Client: My target is a response regulator from Nitrososphaerota, possibly just one domain of it. What chemical problem does the site pose for a nanobody?

Consultant: Acidic and basic side chains lie close together among nonpolar patches. A binder has to pair with the charges and cover the patches without burying polar groups that lack partners. The structures and binding effects discussed here are computed, not measured, and may be mistaken.

Client: Here is the target: MHIRWIGCLVLSGRLGSRLSNNDRIVSVVDDDIGTATLFHEALRQNIDGVLVFSFTDPVMAFEHFVENKENYALVIADLRMPGLNGLELLKKVKTSNPNVRTILMSAYNFEEDILFLKYMEEGIIDSTIEKPVTMNRLYQRVREELDVH

And the starting nanobody: QVQLVESGGGLVQAGGSLRLSCAASRRLSLFFAAAWFRQAPGKEREFVAKIQGSSGDTTYGDSVKGRFTISRDKGKNTVYLQMDSLKPEDTAVYYCAASLLRHATASPSSYDYWGQGTQVTVSS

Predicted starting complex, target first:
């Protein structure tokens, strides 16, 4: 069973054949396939100059990140996922490449979470999105993070 | 969600002072930054001041630098704008804003939550 890779292959096949050194990758990581698919299509259609990869499996998302580290611009991760949660994933990403932007998504109030507050302070999280989010707000936030520097 | 409520506006003579308050319904630690903007009739919103949540660093618009001071009260979820040496040109509706972006700028698009505004009128 290749559900992680099938999700990646289906979405990657729509973007073209090969990465170049100038390609910029945006990934969406959410264990809910409906949300991952919705955000994937929305970003692919509305954010210029990026290749969008979407994953329901955060372990697969990190493996893809490591393989393509120099092309990655942004990782968007939901907080609650089985196996590797969004805080853990973004910590691993930021530790591996501090230049990659990171967005944490959550439907829950986590302002008292000590690890969340620590990662905000340490720069592991570059911004947050509270769900539900409008598509226009999603595009605006992604454009803002891609324009950093 | 998050509500921001401004207070402390009013009528003041030129050269006077006012202190605006912005009460947040959630802890300020949720936000990377808080800011004040203002809008005079027929104008776009203008950046006034920003305070960064983690560092406490402040940034000011050129027209208010040296006269206005942004601060926060961690225990009360409140952001303040002390306005000294007020001029008639400072007359505007003042808005509190909060950002979920670590690199929030002077652009209104950097801010996720906005208050309803409080009127400040500075007479000659």
């Amino acid at each position: 069973m290749h559900i992680r890779w099938i999700g990646c292959l289906v979405l990657s096949g729509r973007l073209g054949s090969r990465l170049s050194n100038n390609d910029r990758i945006v990934s969406v990581v959410d264990d809910d396939i409906g949300t991952a698919t919705l955000f994937h299509e929305a970003l692919r259609q509305n954010i210029d100059g990026v290749l969008v990869f979407s994953f329901t499996d955060p372990v697969m998302a990190f493996e893809h990140f490591v393989e393509n580290k120099e092309n990655y611009a942004l990782v968007i991760a939901d907080l609650r996922m089985p196996g590797l949660n969004g805080l853990e994933l973004l910590k691993k990403v930021k530790t591996s490449n501090p230049n990659v932007r990171t967005i944490l998504m959550s439907a829950y109030n986590f302002e008292e979470d000590i690890l969340f507050l620590k990662y905000m302070e340490e720069g592991i999280i570059d911004s947050t999105i509270e769900k539900p989010v409008t598509m226009n707000r999603l595009y605006q936030r992604v454009r803002e993070e891609l324009d950093v520097h | 969600q998050v509500q921001l409520v401004e207070s402390g506006g009013g009528l003041v003579q030129a050269g006077g002072s006012l202190r605006l308050s912005c009460a947040a319904s959630r802890r300020l630690s949720l936000f990377f930054a808080a800011a004040w903007f203002r809008q005079a009739p027929g104008k776009e919103r203008e950046f006034v001041a920003k305070i960064q949540g983690s560092s406490g660093d402040t940034t000011y618009g050129d027209s208010v630098k040296g006269r206005f001071t942004i601060s926060r009260d961690k225990g009360k979820n409140t952001v303040y704008l002390q306005m000294d040496s007020l001029k008639p040109e400072d007359t505007a509706v003042y808005y509190c804003a909060a950002s979920l972006l670590r690199h929030a700028t002077a652009s209104p698009s950097s801010y996720d939550y906005w208050g309803q505004g409080t009127q400040v009128t500075v007479s000659s």

Numbering runs sequentially along each chain, with no antibody scheme. Where do they meet?

Consultant: In the binder's CDR1, F32 lies against target M120, I125, D126 and S127. In CDR3, binder L100 and R102 make backbone hydrogen bonds to target T128 and D126, while binder D112 forms salt bridges with target R137 and R141.

Client: The first step is L100R, in CDR3. What happens?

Consultant: Predicted affinity increases greatly. Leucine rested against target T128 and bonded to its backbone. Arginine keeps both contacts, adds another hydrogen bond to T128 and forms a salt bridge with target E130. Its long, positively charged side chain seems well matched to that acid. This design becomes the parent, the best so far, on which the next step builds.

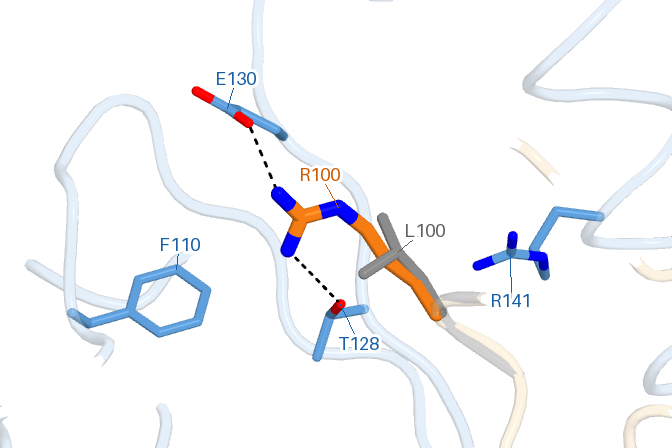
L100R beside target T128 and E130, with the old side chain gray, the new one orange and target residues blue. Dashes in these pictures mark polar contacts in a single prediction; a bond that most other predictions lack is treated as absent in the text.

Client: What about S54R in CDR2 with R102G in CDR3?

Consultant: Computed binding goes down sharply, and no reliable pose emerges. In the parent, S54 hydrogen-bonds to target E121, and R102 forms a salt bridge with target D126 despite nearby positive charges. Glycine cannot make that bridge, and arginine may be too bulky at 54. Either could be responsible, and neither is kept.

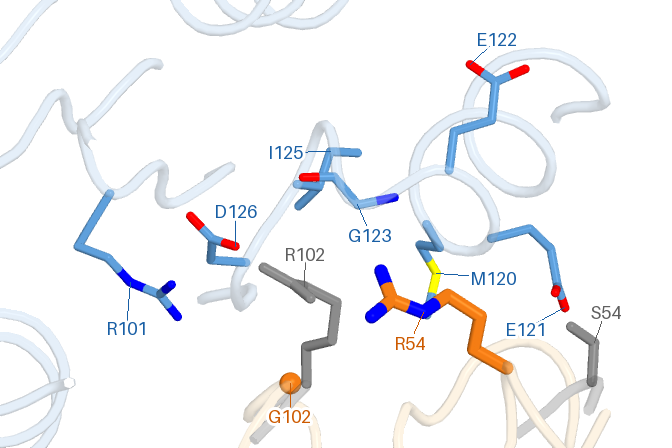
R102G and S54R near target E121, G123 and D126.

Client: And S54N with R100F?

Consultant: That is a far poorer predicted binder, with no dependable placement on the target. Phenylalanine has no charge to offer target E130, and asparagine may not reproduce serine's bond to target E121. The parent stays.

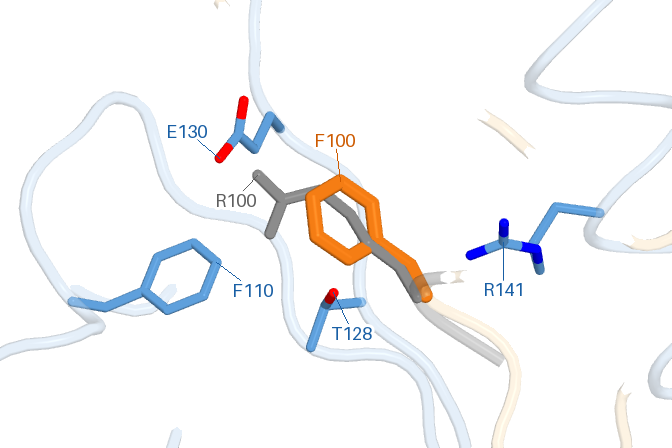
R100F near target T128 and E130.

Client: Suppose F32Y in CDR1 is paired with R100H.

Consultant: The pair is predicted to destabilize the complex greatly, leaving the pose uncertain, so it is dropped. Histidine is shorter than arginine and mostly neutral, probably a poor partner for target E130. Tyrosine brings a hydroxyl to the largely nonpolar contact around target M120 and I125.

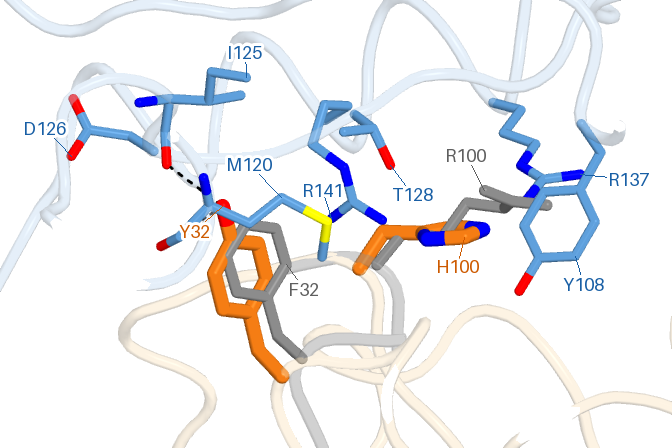
F32Y and R100H near target M120, I125 and T128.

Client: How do L101M and S110H, both in CDR3, fare?

Consultant: They give a better predicted binder and form the new parent. In the previous parent, binder L101 touched target R141; methionine lies against target S127, E144 and E145. Binder S110 only grazed E144, whereas histidine rests on it, and binder S109 gains a hydrogen bond to it. A flexible chain and a larger ring may fit this helix more closely, though the credit can't be divided.

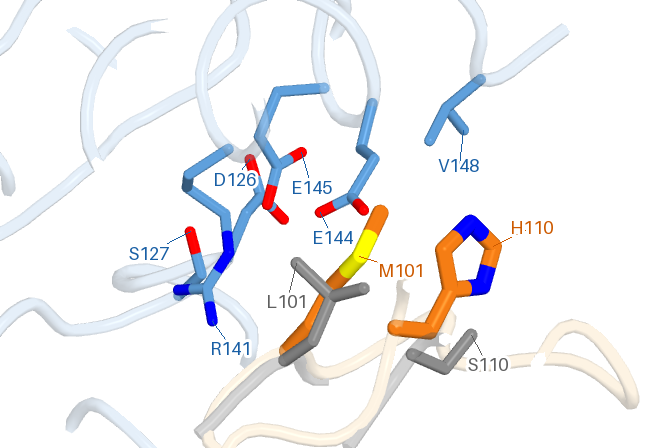
L101M and S110H beside target S127, R141, E144 and E145.

Client: What does R100F with M101L do?

Consultant: Predicted affinity decreases steeply, without a trustworthy pose, and both are discarded. Leucine at 101 was tolerated earlier, so I mainly suspect phenylalanine. Since the starting leucine at 100 was also uncharged, the ring's shape may matter along with the lost bridge to target E130.

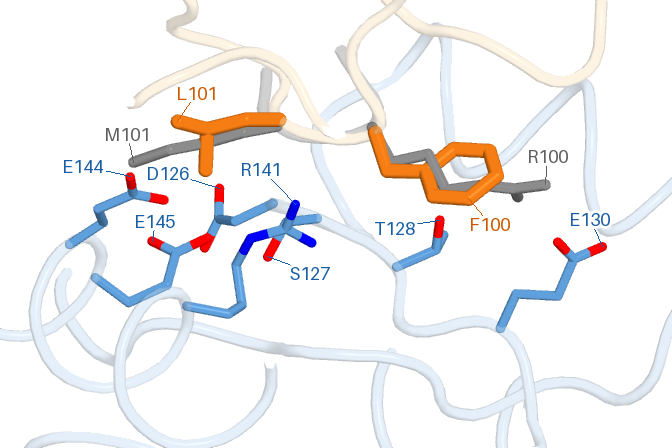
R100F and M101L near target T128, E130 and E144.

Client: Next, F32M in CDR1 and S109D in CDR3?

Consultant: These are expected to reduce affinity greatly, so the parent stands. Methionine still touches target M120, I125 and S127, but loses the ring's contact with D126. Aspartate keeps serine's backbone bond to target Q140 and loses the bonds to R137 and E144. It also puts a negative charge near E144, which may be repulsive.

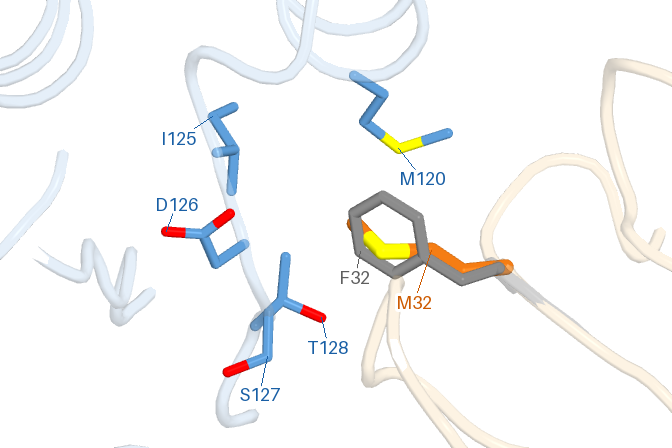
F32M against target M120, I125 and S127.

Client: How about F31W in CDR1 with M101K?

Consultant: Computed binding goes down a long way, and neither is retained. Tryptophan covers target L117 and M120, where phenylalanine only brushed M120. Lysine bridges to target E145, but sits near the positive target R101 and gives up methionine's contact with E144. Meanwhile binder L30 loses target E111, and binder F32 loses I125 and D126. The new contacts apparently fail to pay for that disturbance.

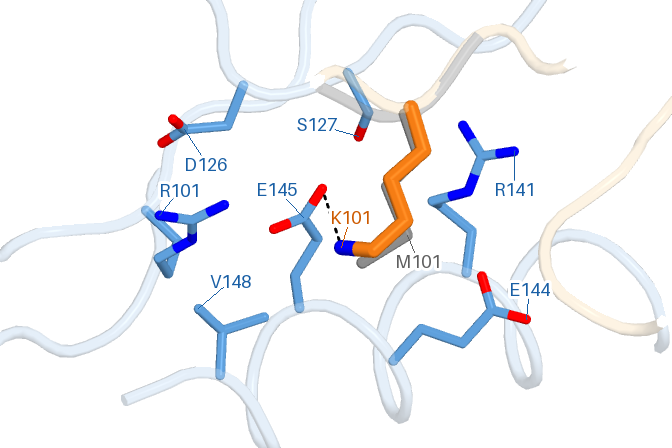
M101K among target R101, S127 and E145.

Client: And R27P in CDR1 with R102I?

Consultant: The result is a much poorer predicted binder whose position is unresolved. R27 only skimmed target E111 and E112, but proline could restrict the loop. Isoleucine cannot replace the salt bridge from binder R102 to target D126. The parent is unchanged.

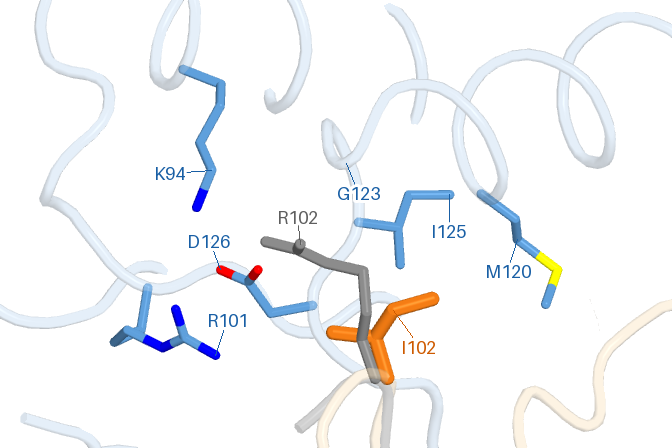
R102I near target D126, with the variant laid onto the earlier design's pose.

Client: What comes of S29W in CDR1 and D112L in CDR3?

Consultant: They are predicted to destabilize the complex severely, with no credible pose, and are set aside. Leucine removes the negative charge that paired with target R137 and R141. Tryptophan may also crowd the spot where serine lightly touched target E111, L117 and M120.

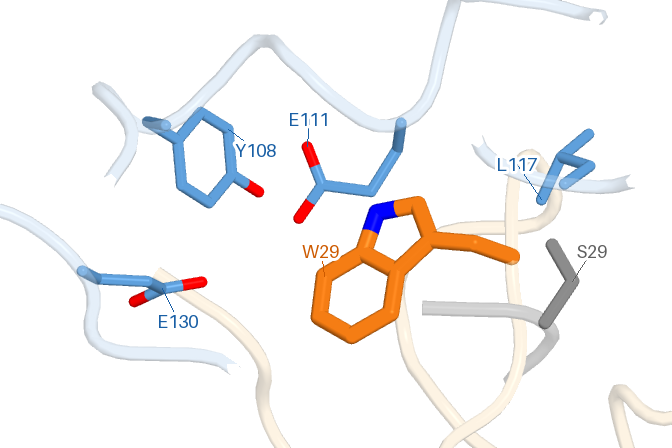
S29W near target E111 and L117.

Client: What about L30I in CDR1 with S109P?

Consultant: Predicted affinity is essentially unchanged, so the parent stays. Isoleucine touches target E111 as leucine did, and binder R26 picks up target Y108. Proline keeps the backbone bond to target Q140 but loses those to R137 and E144. Those two bonds therefore look dispensable, and their loss probably doesn't explain the earlier S109D pair.

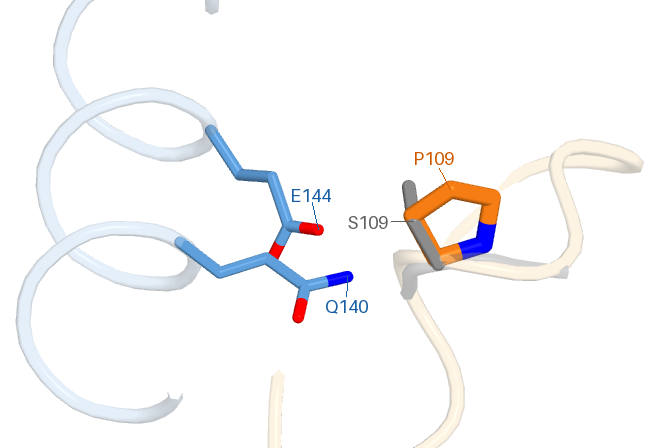
S109P beside target Q140 and E144.

Client: And L30F together with F32Y?

Consultant: Computed binding goes down markedly, and both are left behind. Position 30 still touches target E111. Tyrosine keeps target M120 and hydrogen-bonds to the backbone of I125, but loses phenylalanine's close fit against I125, D126 and S127. One hydrogen bond may be poor compensation, although L30F could contribute.

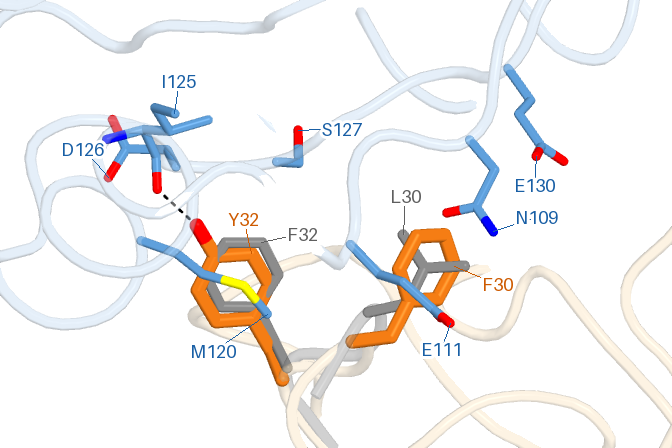
F32Y and L30F near target E111, M120 and I125.

Client: How does M101H with R102N turn out?

Consultant: It is expected to reduce affinity substantially, and the pose cannot be trusted. Histidine may not follow methionine's path along target S127, E144 and E145, and asparagine cannot form a salt bridge with target D126. Every replacement of binder R102 has fared badly, though always alongside another substitution. We keep the parent.

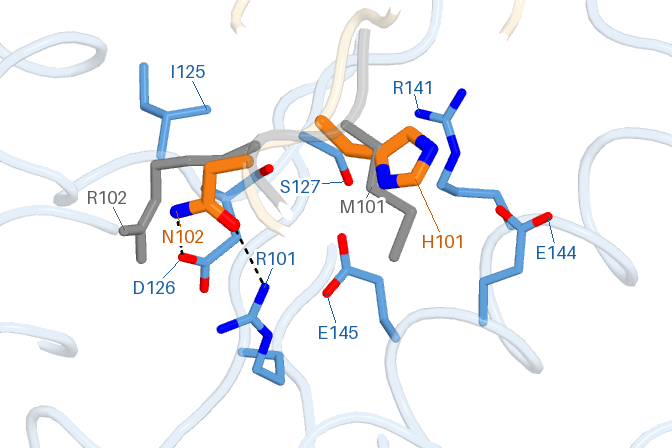
R102N and M101H near target D126, E144 and E145.

Client: What of A34M in CDR1 and H103S in CDR3?

Consultant: Predicted affinity increases, and both are carried forward. Neither residue at 34 has a steady target contact. Serine at 103 keeps histidine's hydrogen bond to target R101 and its contact with V148, so the ring seems unnecessary. Binder R100 even loses its extra hydrogen bond to target T128. The contacts don't explain this gain.

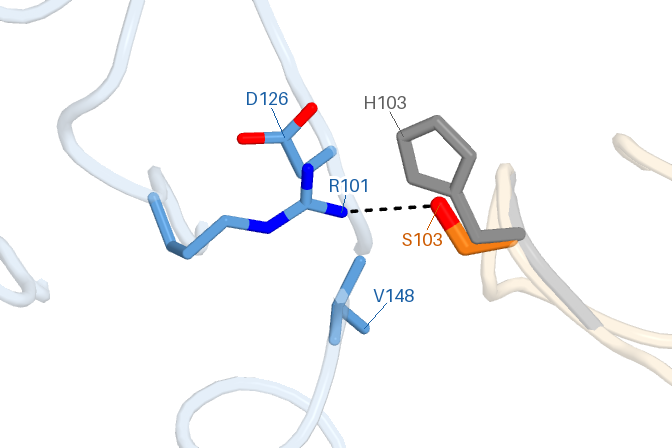
H103S beside target R101 and V148.

Client: Now S29V with L30I, both in CDR1?

Consultant: That makes a far poorer predicted binder, and it is not adopted. Serine brushed target L117 and M120, and leucine touched E111; neither replacement holds a steady contact. The loop's contacts shift: binder L28 meets target E111, binder F31 meets E121, and binder F32 trades I125 and D126 for T128. L30I was tolerated earlier, so I suspect valine, or two adjacent beta-branched residues, of reshaping the loop.

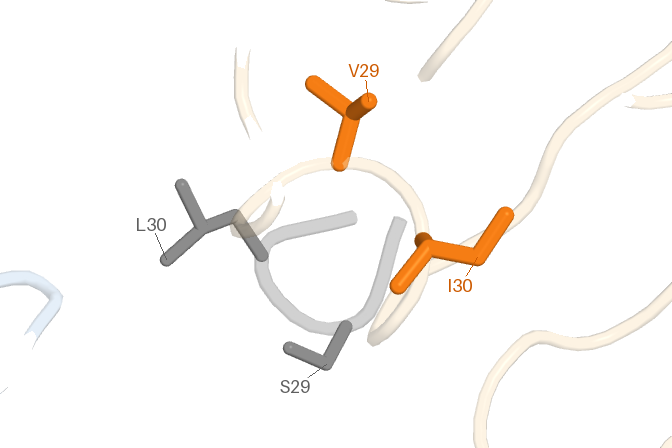
L30I and S29V, with the old binder laid onto the new pose and no target residue close enough to draw.

Client: And F31D with S109Q?

Consultant: Computed binding goes down heavily, with no convincing pose, so the parent remains. F31 made only slight contact with target M120, but its ring may support CDR1 in a way a charged aspartate cannot. Glutamine may be too long where serine touched target Q140 and bonded to E144.

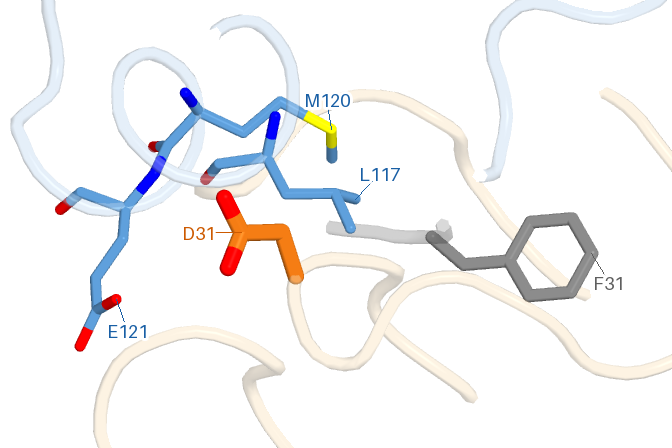
F31D near target L117, M120 and E121, with the variant laid onto the earlier design's pose.

Client: What do D57S in CDR2 and A106G in CDR3 do?

Consultant: They are expected to enhance affinity, and both are kept. Neither position contacts the target steadily, before or after. Binder R100 regains its extra hydrogen bond to target T128, while binder M101 loses target S127. Removing a negative charge or loosening CDR3 might help, but the contacts leave the cause open.

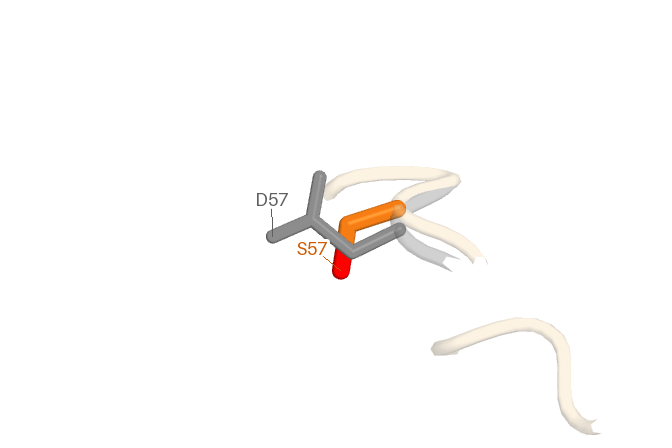
D57S, with no target residue close enough to draw.

Client: Which design is best overall?

Consultant: That last one, a far better predicted binder than the start, with a confidently modelled interface. It carries A34M, D57S, L100R, L101M, H103S, A106G and S110H: QVQLVESGGGLVQAGGSLRLSCAASRRLSLFFAMAWFRQAPGKEREFVAKIQGSSGSTTYGDSVKGRFTISRDKGKNTVYLQMDSLKPEDTAVYYCAASRMRSATGSPSHYDYWGQGTQVTVSS

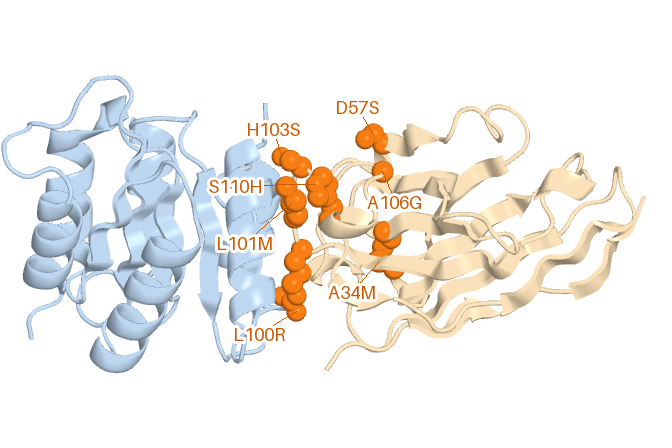
The final complex, with the target pale blue, the binder pale orange and side chains that differ from the start as orange spheres.

Client: So what does this target want from a binder?

Consultant: The predictions favor a CDR3 that bonds to the backbone of target D126 and T128 and matches the surrounding charges: arginine at 100 for target E130, arginine at 102 for target D126, and aspartate at 112 for target R137 and R141. Only L100R was tested alone, so the other preferences are less certain. They include methionine at 101 and histidine at 110 against target E144, and small serines at 54 and 103 beside target E121 and R101. In CDR1, phenylalanine at 32 is favored for covering target M120 through S127, with the neighboring loop residues lying along target E111.

The predictions argue against aromatic rings at 100, removing the charges at 102 or 112, lysine at 101, aspartate at 109 and replacing F32. They also counsel caution at binder positions 29 and 31, where substitutions came with a loosened hold by F32 or an uncertain pose.